Designing a minibinder against an Alteromonas DUF2247 protein

The target is a DUF2247 domain-containing protein from Alteromonas.

Target sequence: MELRLCYKTYPFKMNLAAMRQFKTKTNKDLWFTLVSFLETYIANQSKPTITLMRALYQCVDFETASEAFHALVKQGDSSIELEQIQDAMFRVGWRPVEDEDSEFIQPWPLILVDVANEIDQEFRATVSDIKKKEQTG

Starting binder sequence: SRRYKEAYKWAIELAKENPGNADILTAVAMLLEIFQLLDRAEEDPEAAERAEELREELREFIEEYLQDFPEAAKRLLDVLNN

Backbone model:
């Protein structure tokens, strides 16, 4: 799985090591943090965009979100430092690229929604495979 | 444009100075979204319409929620009106 902060793409994984790192740094549960954030998005996704964004920023603060991103990204690339993540989280806007690939850069709460959704989808796929095995097996 | 590049830099610094303030972060995020839509507005009439809609929403938000930051609110409004 990959996430994009600003114009840079980072590999990430959800595993016990990520959960342990996040718990050590924040004294919070990574899974619960991501699920609660995704639920906040779902509850507000049909509201005006500004109302949605305010709700997301109120749900998880910058410091906690940066530790969530860092814990996940470090599983795919152990060289990534928290400061790199925090710097990238504030960079938004178009960036011209030489290959004409102009990408729309989203605020970090929408990126965290995408990350939470990918992790939830992976969990749901795992549960579905278990149910199929029980049905056939 | 060059005007939007100066506003981008300032808005990002404002957000960095207020990482725990959901209202400032919301206003900055919406301003930057408007700039990204305006960059596409000549090619995409829907982006132009969306930018105008967000501009009005952000103006009302700034006036209602950023009263404790009058200098930032004034500058954000000045950027929105240009």
């Amino acid at each position: 799985m990959e996430l994009r902060l600003c114009y840079k793409t980072y590999p990430f994984k959800m595993n016990l090591a990520a959960m342990r790192q996040f718990k050590t740094k924040t004294n919070k549960d990574l899974w619960f943090t991501l699920v609660s954030f995704l639920e906040t998005y779902i509850a507000n996704q049909s509201k005006p965009t500004i109302t949605l964004m305010r709700a997301l920023y109120q749900c998880v603060d910058f410091e906690t979100a940066s530790e969530a991103f860092h814990a996940l990204v470090k599983q795919g690339d152990s060289s990534i430092e928290l400061e790199q993540i925090q710097d990238a989280m504030f960079r938004v806007g178009w960036r011209p690229v030489e290959d004409e690939d102009s990408e729309f850069i989203q605020p970090w709460p929408l990126i965290l929604v995408d990350v939470a959704n990918e992790i939830d989808q992976e969990f749901r796929a795992t549960v579905s495979d278990i149910k199929k095995k029980e049905q056939t097996g | 444009s060059r005007r939007y590049k100066e506003a981008y830099k300032w808005a990002i610094e404002l957000a960095k100075e207020n990482p725990g303030n959901a209202d400032i972060l919301t206003a900055v995020a919406m301003l930057l979204e408007i700039f990204q839509l305006l960059d596409r507005a000549e090619e995409d009439p829907e982006a132009a319409e969306r930018a105008e809609e967000l501009r009005e929403e952000l103006r009302e938000f700034i006036e209602e929620y950023l009263q404790d930051f009058p200098e930032a609110a004034k500058r954000l409004l000045d950027v929105l009106n240009n």

The structures and binding effects described here may be plausible, but all are computed rather than measured.

The first variant changes the binder's Ile12 to Met in helix 1, and Met30 to Tyr and Asp39 to Trp in helix 2. Predicted affinity decreases sharply. In the starting design, Ile12 rests on target Phe90, Met30 on target Thr49 and Ile50, and Asp39 on target Trp94, whereas the variant has no reliable bound arrangement. Two new aromatic rings may crowd the interface, but the three changes cannot be judged separately. The starting design remains the parent sequence, the best so far and the one on which the next variant is built.

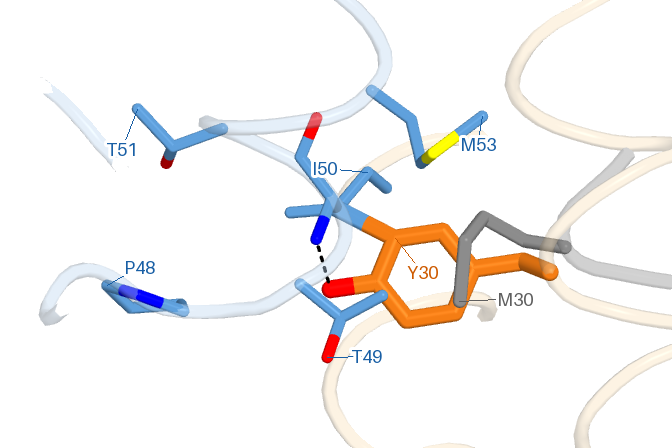
Met30 to Tyr near target Thr49, Ile50 and Met53, with the old side chain gray, the new one orange and target residues blue. The close-ups each come from a single predicted structure, whose polar contacts are dashed; the text counts only contacts that most of the models share.

Changing Leu25 to Ala in helix 2 and Leu58 to Val in helix 3 is predicted to be strongly deleterious. The two leucines lie against target Tyr57 and Ile50, respectively, and with both shortened the binder cannot be placed with confidence. The smaller side chains may fall short of their partners or loosen the binder's own fold.

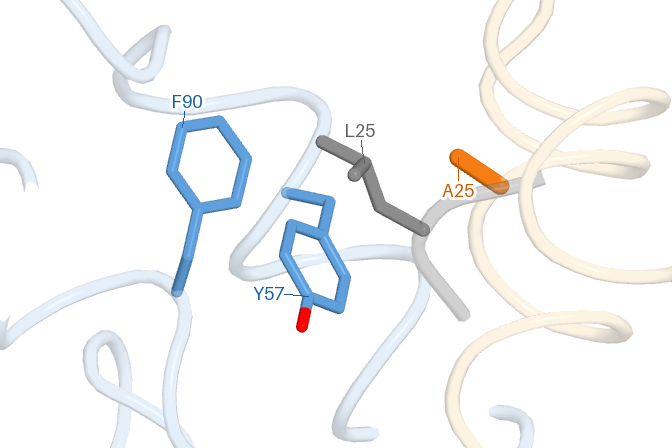
Leu25 to Ala, shown with target Tyr57 and Phe90.

With Tyr65 to Asp, in helix 3, the design is expected to be a weaker binder. The tyrosine lies along target Arg54, and the aspartate forms a salt bridge with it instead. Elsewhere, binder Gln36 gains a contact with target Ile105, while binder Leu32 loses target Val92. A charge pair looks attractive, but it must compete with water, and here it apparently does not repay the lost packing.

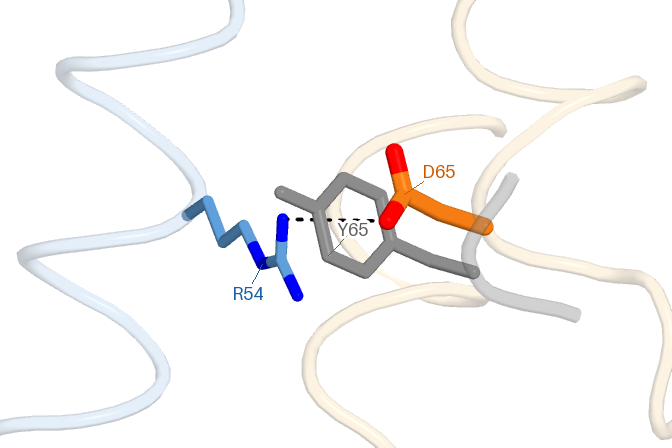
Tyr65 to Asp beside target Arg54.

Leu32 to Tyr, in helix 2, is predicted to destabilize the complex severely. Leucine makes a hydrophobic contact with target Val92, and with tyrosine no dependable binding mode emerges. The likely difficulty is fitting a longer, rigid ring with a polar tip into a space suited to an aliphatic side chain.

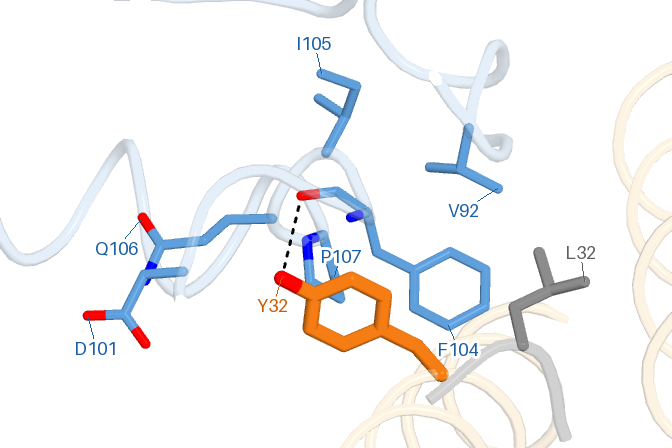
Leu32 to Tyr among target Val92, Phe104, Ile105 and Pro107.

The next variant changes Leu25 to Gln in helix 2, and predicted affinity increases. Both side chains sit against target Tyr57, so the contacts alone do not explain the gain. Glutamine may keep enough length to reach the ring, which the earlier alanine would lack, while offering a tip more comfortable near water. This variant becomes the parent sequence.

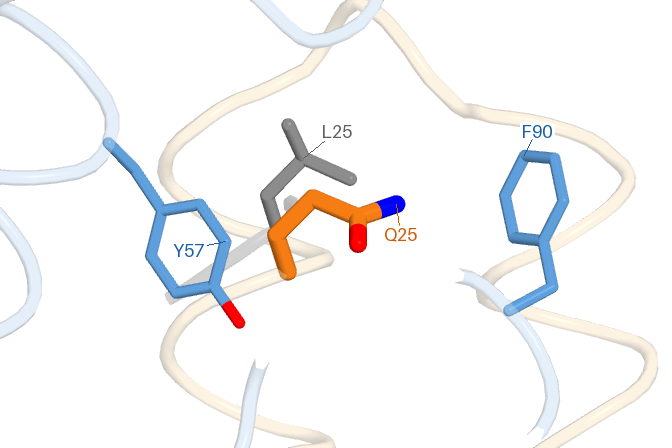
Leu25 to Gln, shown with target Tyr57 and Phe90.

Asp23 to Phe, near the start of helix 2, is predicted to be highly deleterious. The aspartate forms a salt bridge with target Arg54, and the phenylalanine variant has no convincing docked position. The change both removes a complementary charge and adds bulk. Set beside the result at binder position 65, it suggests that the value of an acid near this arginine depends on where it sits and what it replaces.

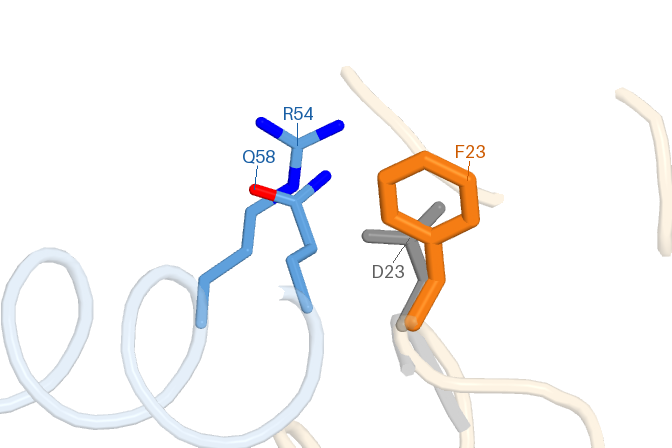
Asp23 to Phe, overlaid on the parent's pose, with target Arg54 and Gln58.

Ile12 to Lys in helix 1 is combined with Ala22 to Ile and Gln36 to Glu in helix 2, and the result is expected to be a much weaker binder. In the current parent sequence, Ile12 touches target Trp94, and Ala22 fits against target Tyr57 and Gln58. Binder Gln36 lies on target Phe104 and hydrogen bonds to target Arg95 and the backbone of Ile105. The variant's placement is too uncertain to read new contacts. Added charge, bulk at position 22 and loss of the glutamine's hydrogen bond donor could each contribute.

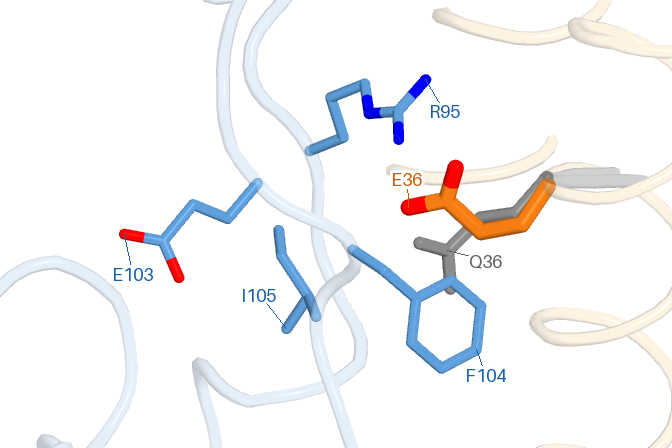
Gln36 to Glu, overlaid on the parent's pose, with target Arg95, Glu103, Phe104 and Ile105.

When Ala22 to Thr in helix 2 accompanies Arg50 to His in helix 3, predicted affinity decreases greatly. Threonine keeps the contact with target Gln58 but exchanges target Tyr57 for Arg54. Binder Arg50 hydrogen bonds to target Thr49, whereas the shorter histidine finds no lasting partner. Either the altered seating of helix 2 or the missing bond could be responsible.

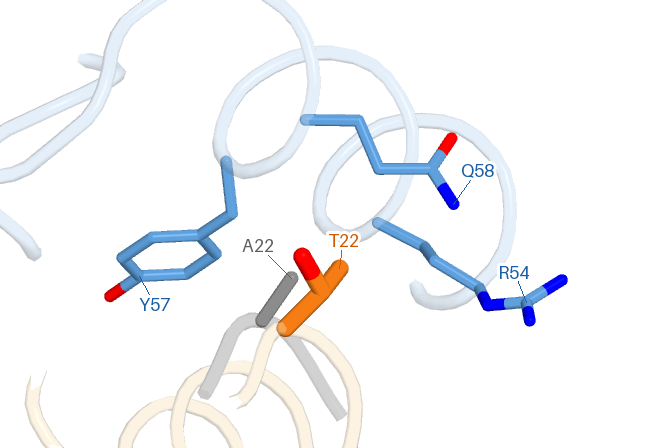
Ala22 to Thr beside target Arg54, Tyr57 and Gln58.

Pro19 to Leu, in the loop after helix 1, together with Arg50 to Met in helix 3, is predicted to destabilize the complex markedly. The proline nestles against target Phe62 and Phe90, and the arginine supplies the bond to target Thr49. No trustworthy complex is obtained for the variant. Leucine gives up proline's restraint on the loop, and methionine cannot donate a side-chain hydrogen bond, so both are reasonable suspects.

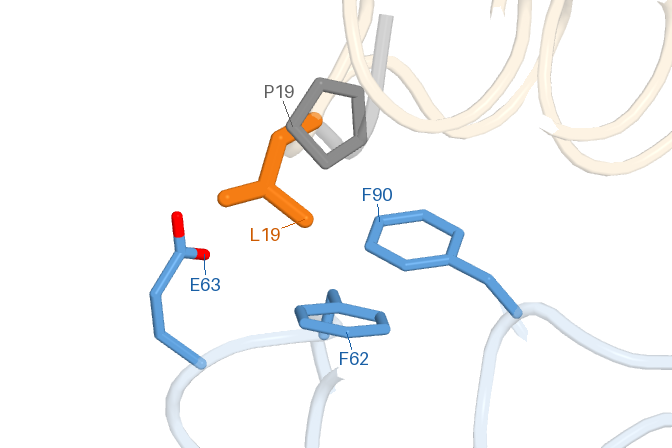
Pro19 to Leu with target Phe62, Glu63 and Phe90.

Ala22 to Leu, on its own, is expected to give a far weaker binder. The alanine's methyl group meets target Tyr57 and Gln58, and with leucine the binding mode becomes undefined. Helix 2 probably approaches the target too closely here to admit a larger side chain, which would also fit the variants containing isoleucine and threonine.

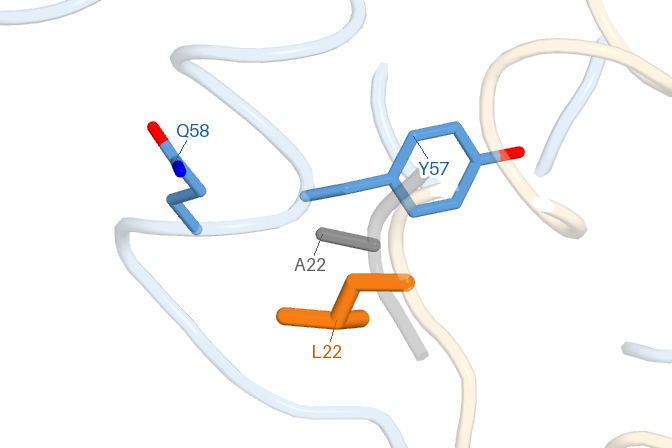
Ala22 to Leu, overlaid on the parent's pose, with target Tyr57 and Gln58.

Pairing Lys9 to Glu in helix 1 with Met30 to Val in helix 2 is predicted to be beneficial. The lysine leans on target Trp94, while the glutamate has no persistent contact. Valine keeps methionine's contact with target Ile50 but leaves target Thr49, which binder Leu54 now reaches. A compact residue at position 30 may let helix 3 settle closer, consistent with the poor showing of the variant carrying tyrosine there, though neither change is isolated. Both enter the parent sequence.

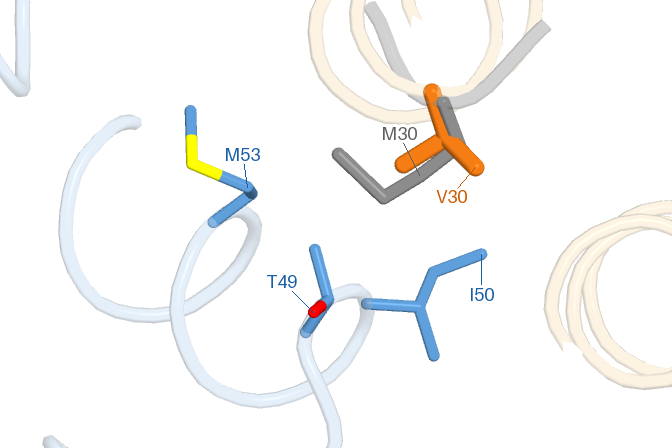
Met30 to Val beside target Thr49, Ile50 and Met53.

The next variant carries Lys16 to Glu in helix 1, with Glu57 to Ser and Phe61 to Gln in helix 3. Its predicted affinity decreases steeply. Position 16 still touches target Phe90, and position 61 still touches target Ile50 and Arg54. The serine meets target Ile50, where Glu57 only grazes target Pro48, Thr49 and Ile50, and binder Leu58 loses its contact with that isoleucine. These modest shifts do not account for so large an effect, although glutamine may be a poor substitute for phenylalanine's broad nonpolar face.

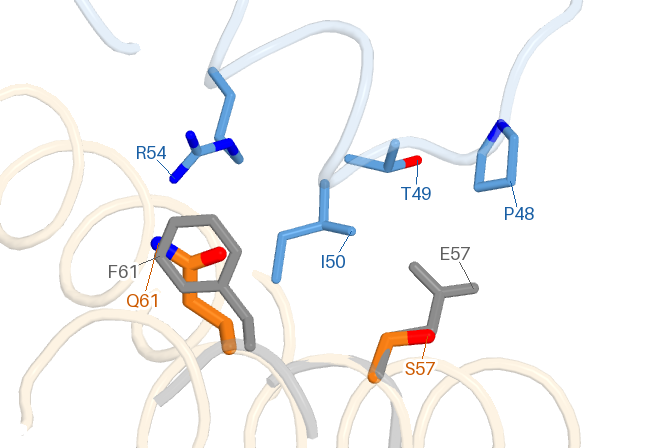
Phe61 to Gln and Glu57 to Ser with target Pro48, Thr49, Ile50 and Arg54.

Asp39 to Phe in helix 2 and Leu54 to Phe in helix 3 are together predicted to be deleterious. Asp39 only brushes target Trp94 in this parent, and the ring does no more than skim target Trp94 and Pro96. Binder position 54 stays against target Thr49, but the hydrogen bond from binder Arg50 to that threonine disappears. The added bulk seems to buy little packing while displacing a polar contact.

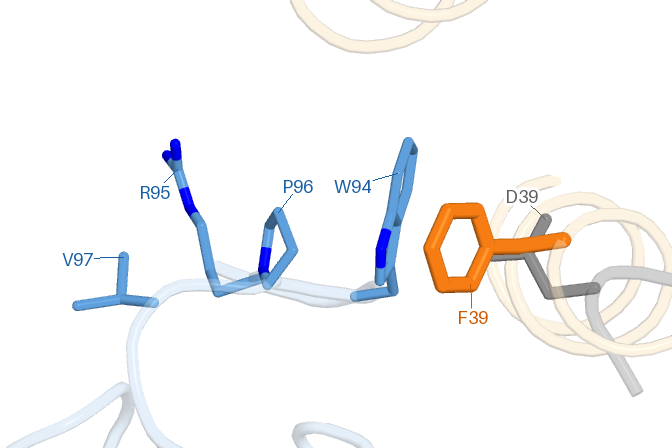
Asp39 to Phe near target Trp94, Arg95, Pro96 and Val97.

Changing Gly20 to Asn in the loop after helix 1, along with Ala29 to Ser and Glu33 to Met in helix 2, is predicted to stabilize the complex. Glycine has no regular partner, whereas asparagine hydrogen bonds to target Glu63 and the backbone of Phe62. Serine retains alanine's contacts with target Tyr57 and Pro107. Glu33 hardly reaches target Thr49 and Phe104, but methionine settles against target Met53 and Pro107, a nonpolar patch suited to its flexible chain.

Binder Glu57 also now lies against target Ile50 and hydrogen bonds to the backbone of target Thr49 and Ile50. Binder Leu58 loses target Ile50, so that contact appears dispensable. The new bonds and the new packing may both help, and no single change can take the credit. All three are carried into the parent sequence.

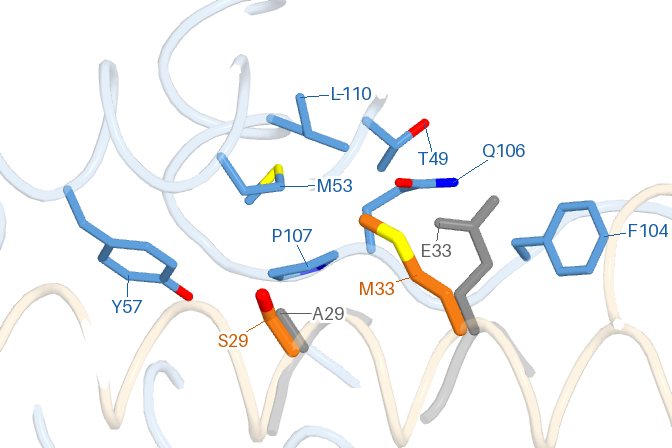
Ala29 to Ser and Glu33 to Met among target Met53, Tyr57, Phe104 and Pro107.

With Met33 to Gln in helix 2, plus Arg50 to His and Leu54 to Ala in helix 3, predicted affinity decreases. Glutamine leaves target Met53 and Pro107 for Phe104, and neither histidine nor alanine maintains the contact with target Thr49. Hydrogen bonds to the target backbone also vanish, from binder Gln36 to Ile105 and from binder Glu57 to Thr49 and Ile50. The cost is probably shared between the vacated nonpolar patch and a looser hold around the threonine.

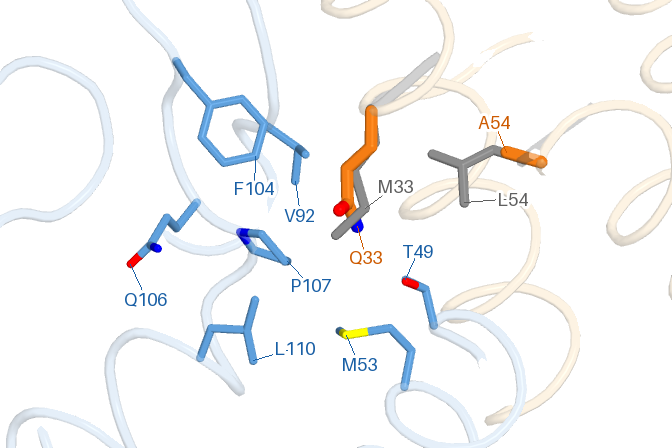
Met33 to Gln and Leu54 to Ala with target Thr49, Met53, Phe104 and Pro107.

Arg40 to Tyr, in helix 2, is predicted to be neutral. Arginine makes only glancing contact with target Phe104, while tyrosine rests against it, and binder Lys16 no longer sits close to the like-charged target Arg91. Both differences look favorable, so the contacts do not explain the absence of a gain. The parent sequence keeps Arg40.

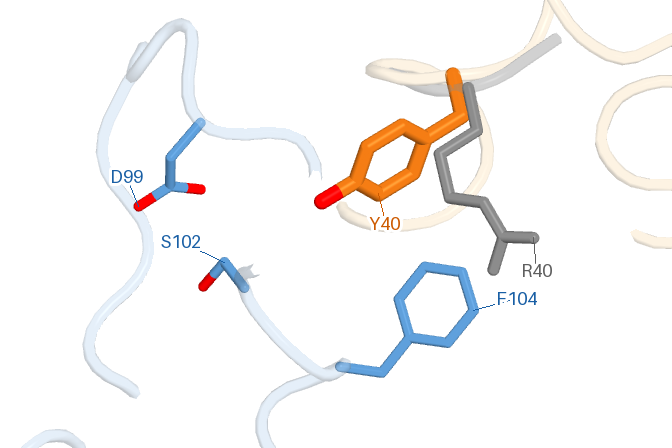
Arg40 to Tyr near target Asp99, Ser102 and Phe104.

The best design overall therefore carries Lys9 to Glu, Gly20 to Asn, Leu25 to Gln, Ala29 to Ser, Met30 to Val and Glu33 to Met. It is expected to be a much stronger binder than the starting design, and its interface is modelled with confidence.

Final binder sequence: SRRYKEAYEWAIELAKENPNNADIQTAVSVLLMIFQLLDRAEEDPEAAERAEELREELREFIEEYLQDFPEAAKRLLDVLNN

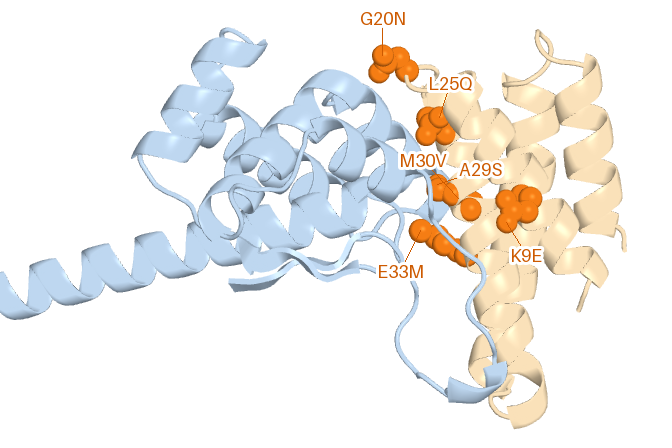
The whole final complex, with the target pale blue, the binder pale orange and side chains that differ from the start as orange spheres.

For this target, the predictions favor a closely fitted helix 2. Binder Thr26 lies across target Ile50, Met53 and Arg54, with small side chains at positions 22 and 29 and glutamine at 25 against target Tyr57. Nonaromatic hydrophobic residues suit binder positions 30, 32 and 33: valine on target Ile50, leucine on Val92, and methionine on Met53 and Pro107. Target Arg54 is best served by an acid at binder position 23 and aromatic rings at 61 and 65.

Around that center, the favored design keeps Pro19 against target Phe62 and Phe90 and places hydrogen bonding side chains at binder positions 20, 36, 50 and 57, although the evidence for these comes from combined changes. The predictions argue most directly against enlarging Ala22, putting an aromatic ring at 23 or 32, and trading the ring at 65 for a salt bridge. They also caution against losing the hydrogen bond from binder Arg50 to target Thr49, and show no benefit from extra aromatic bulk at binder positions 39 and 40.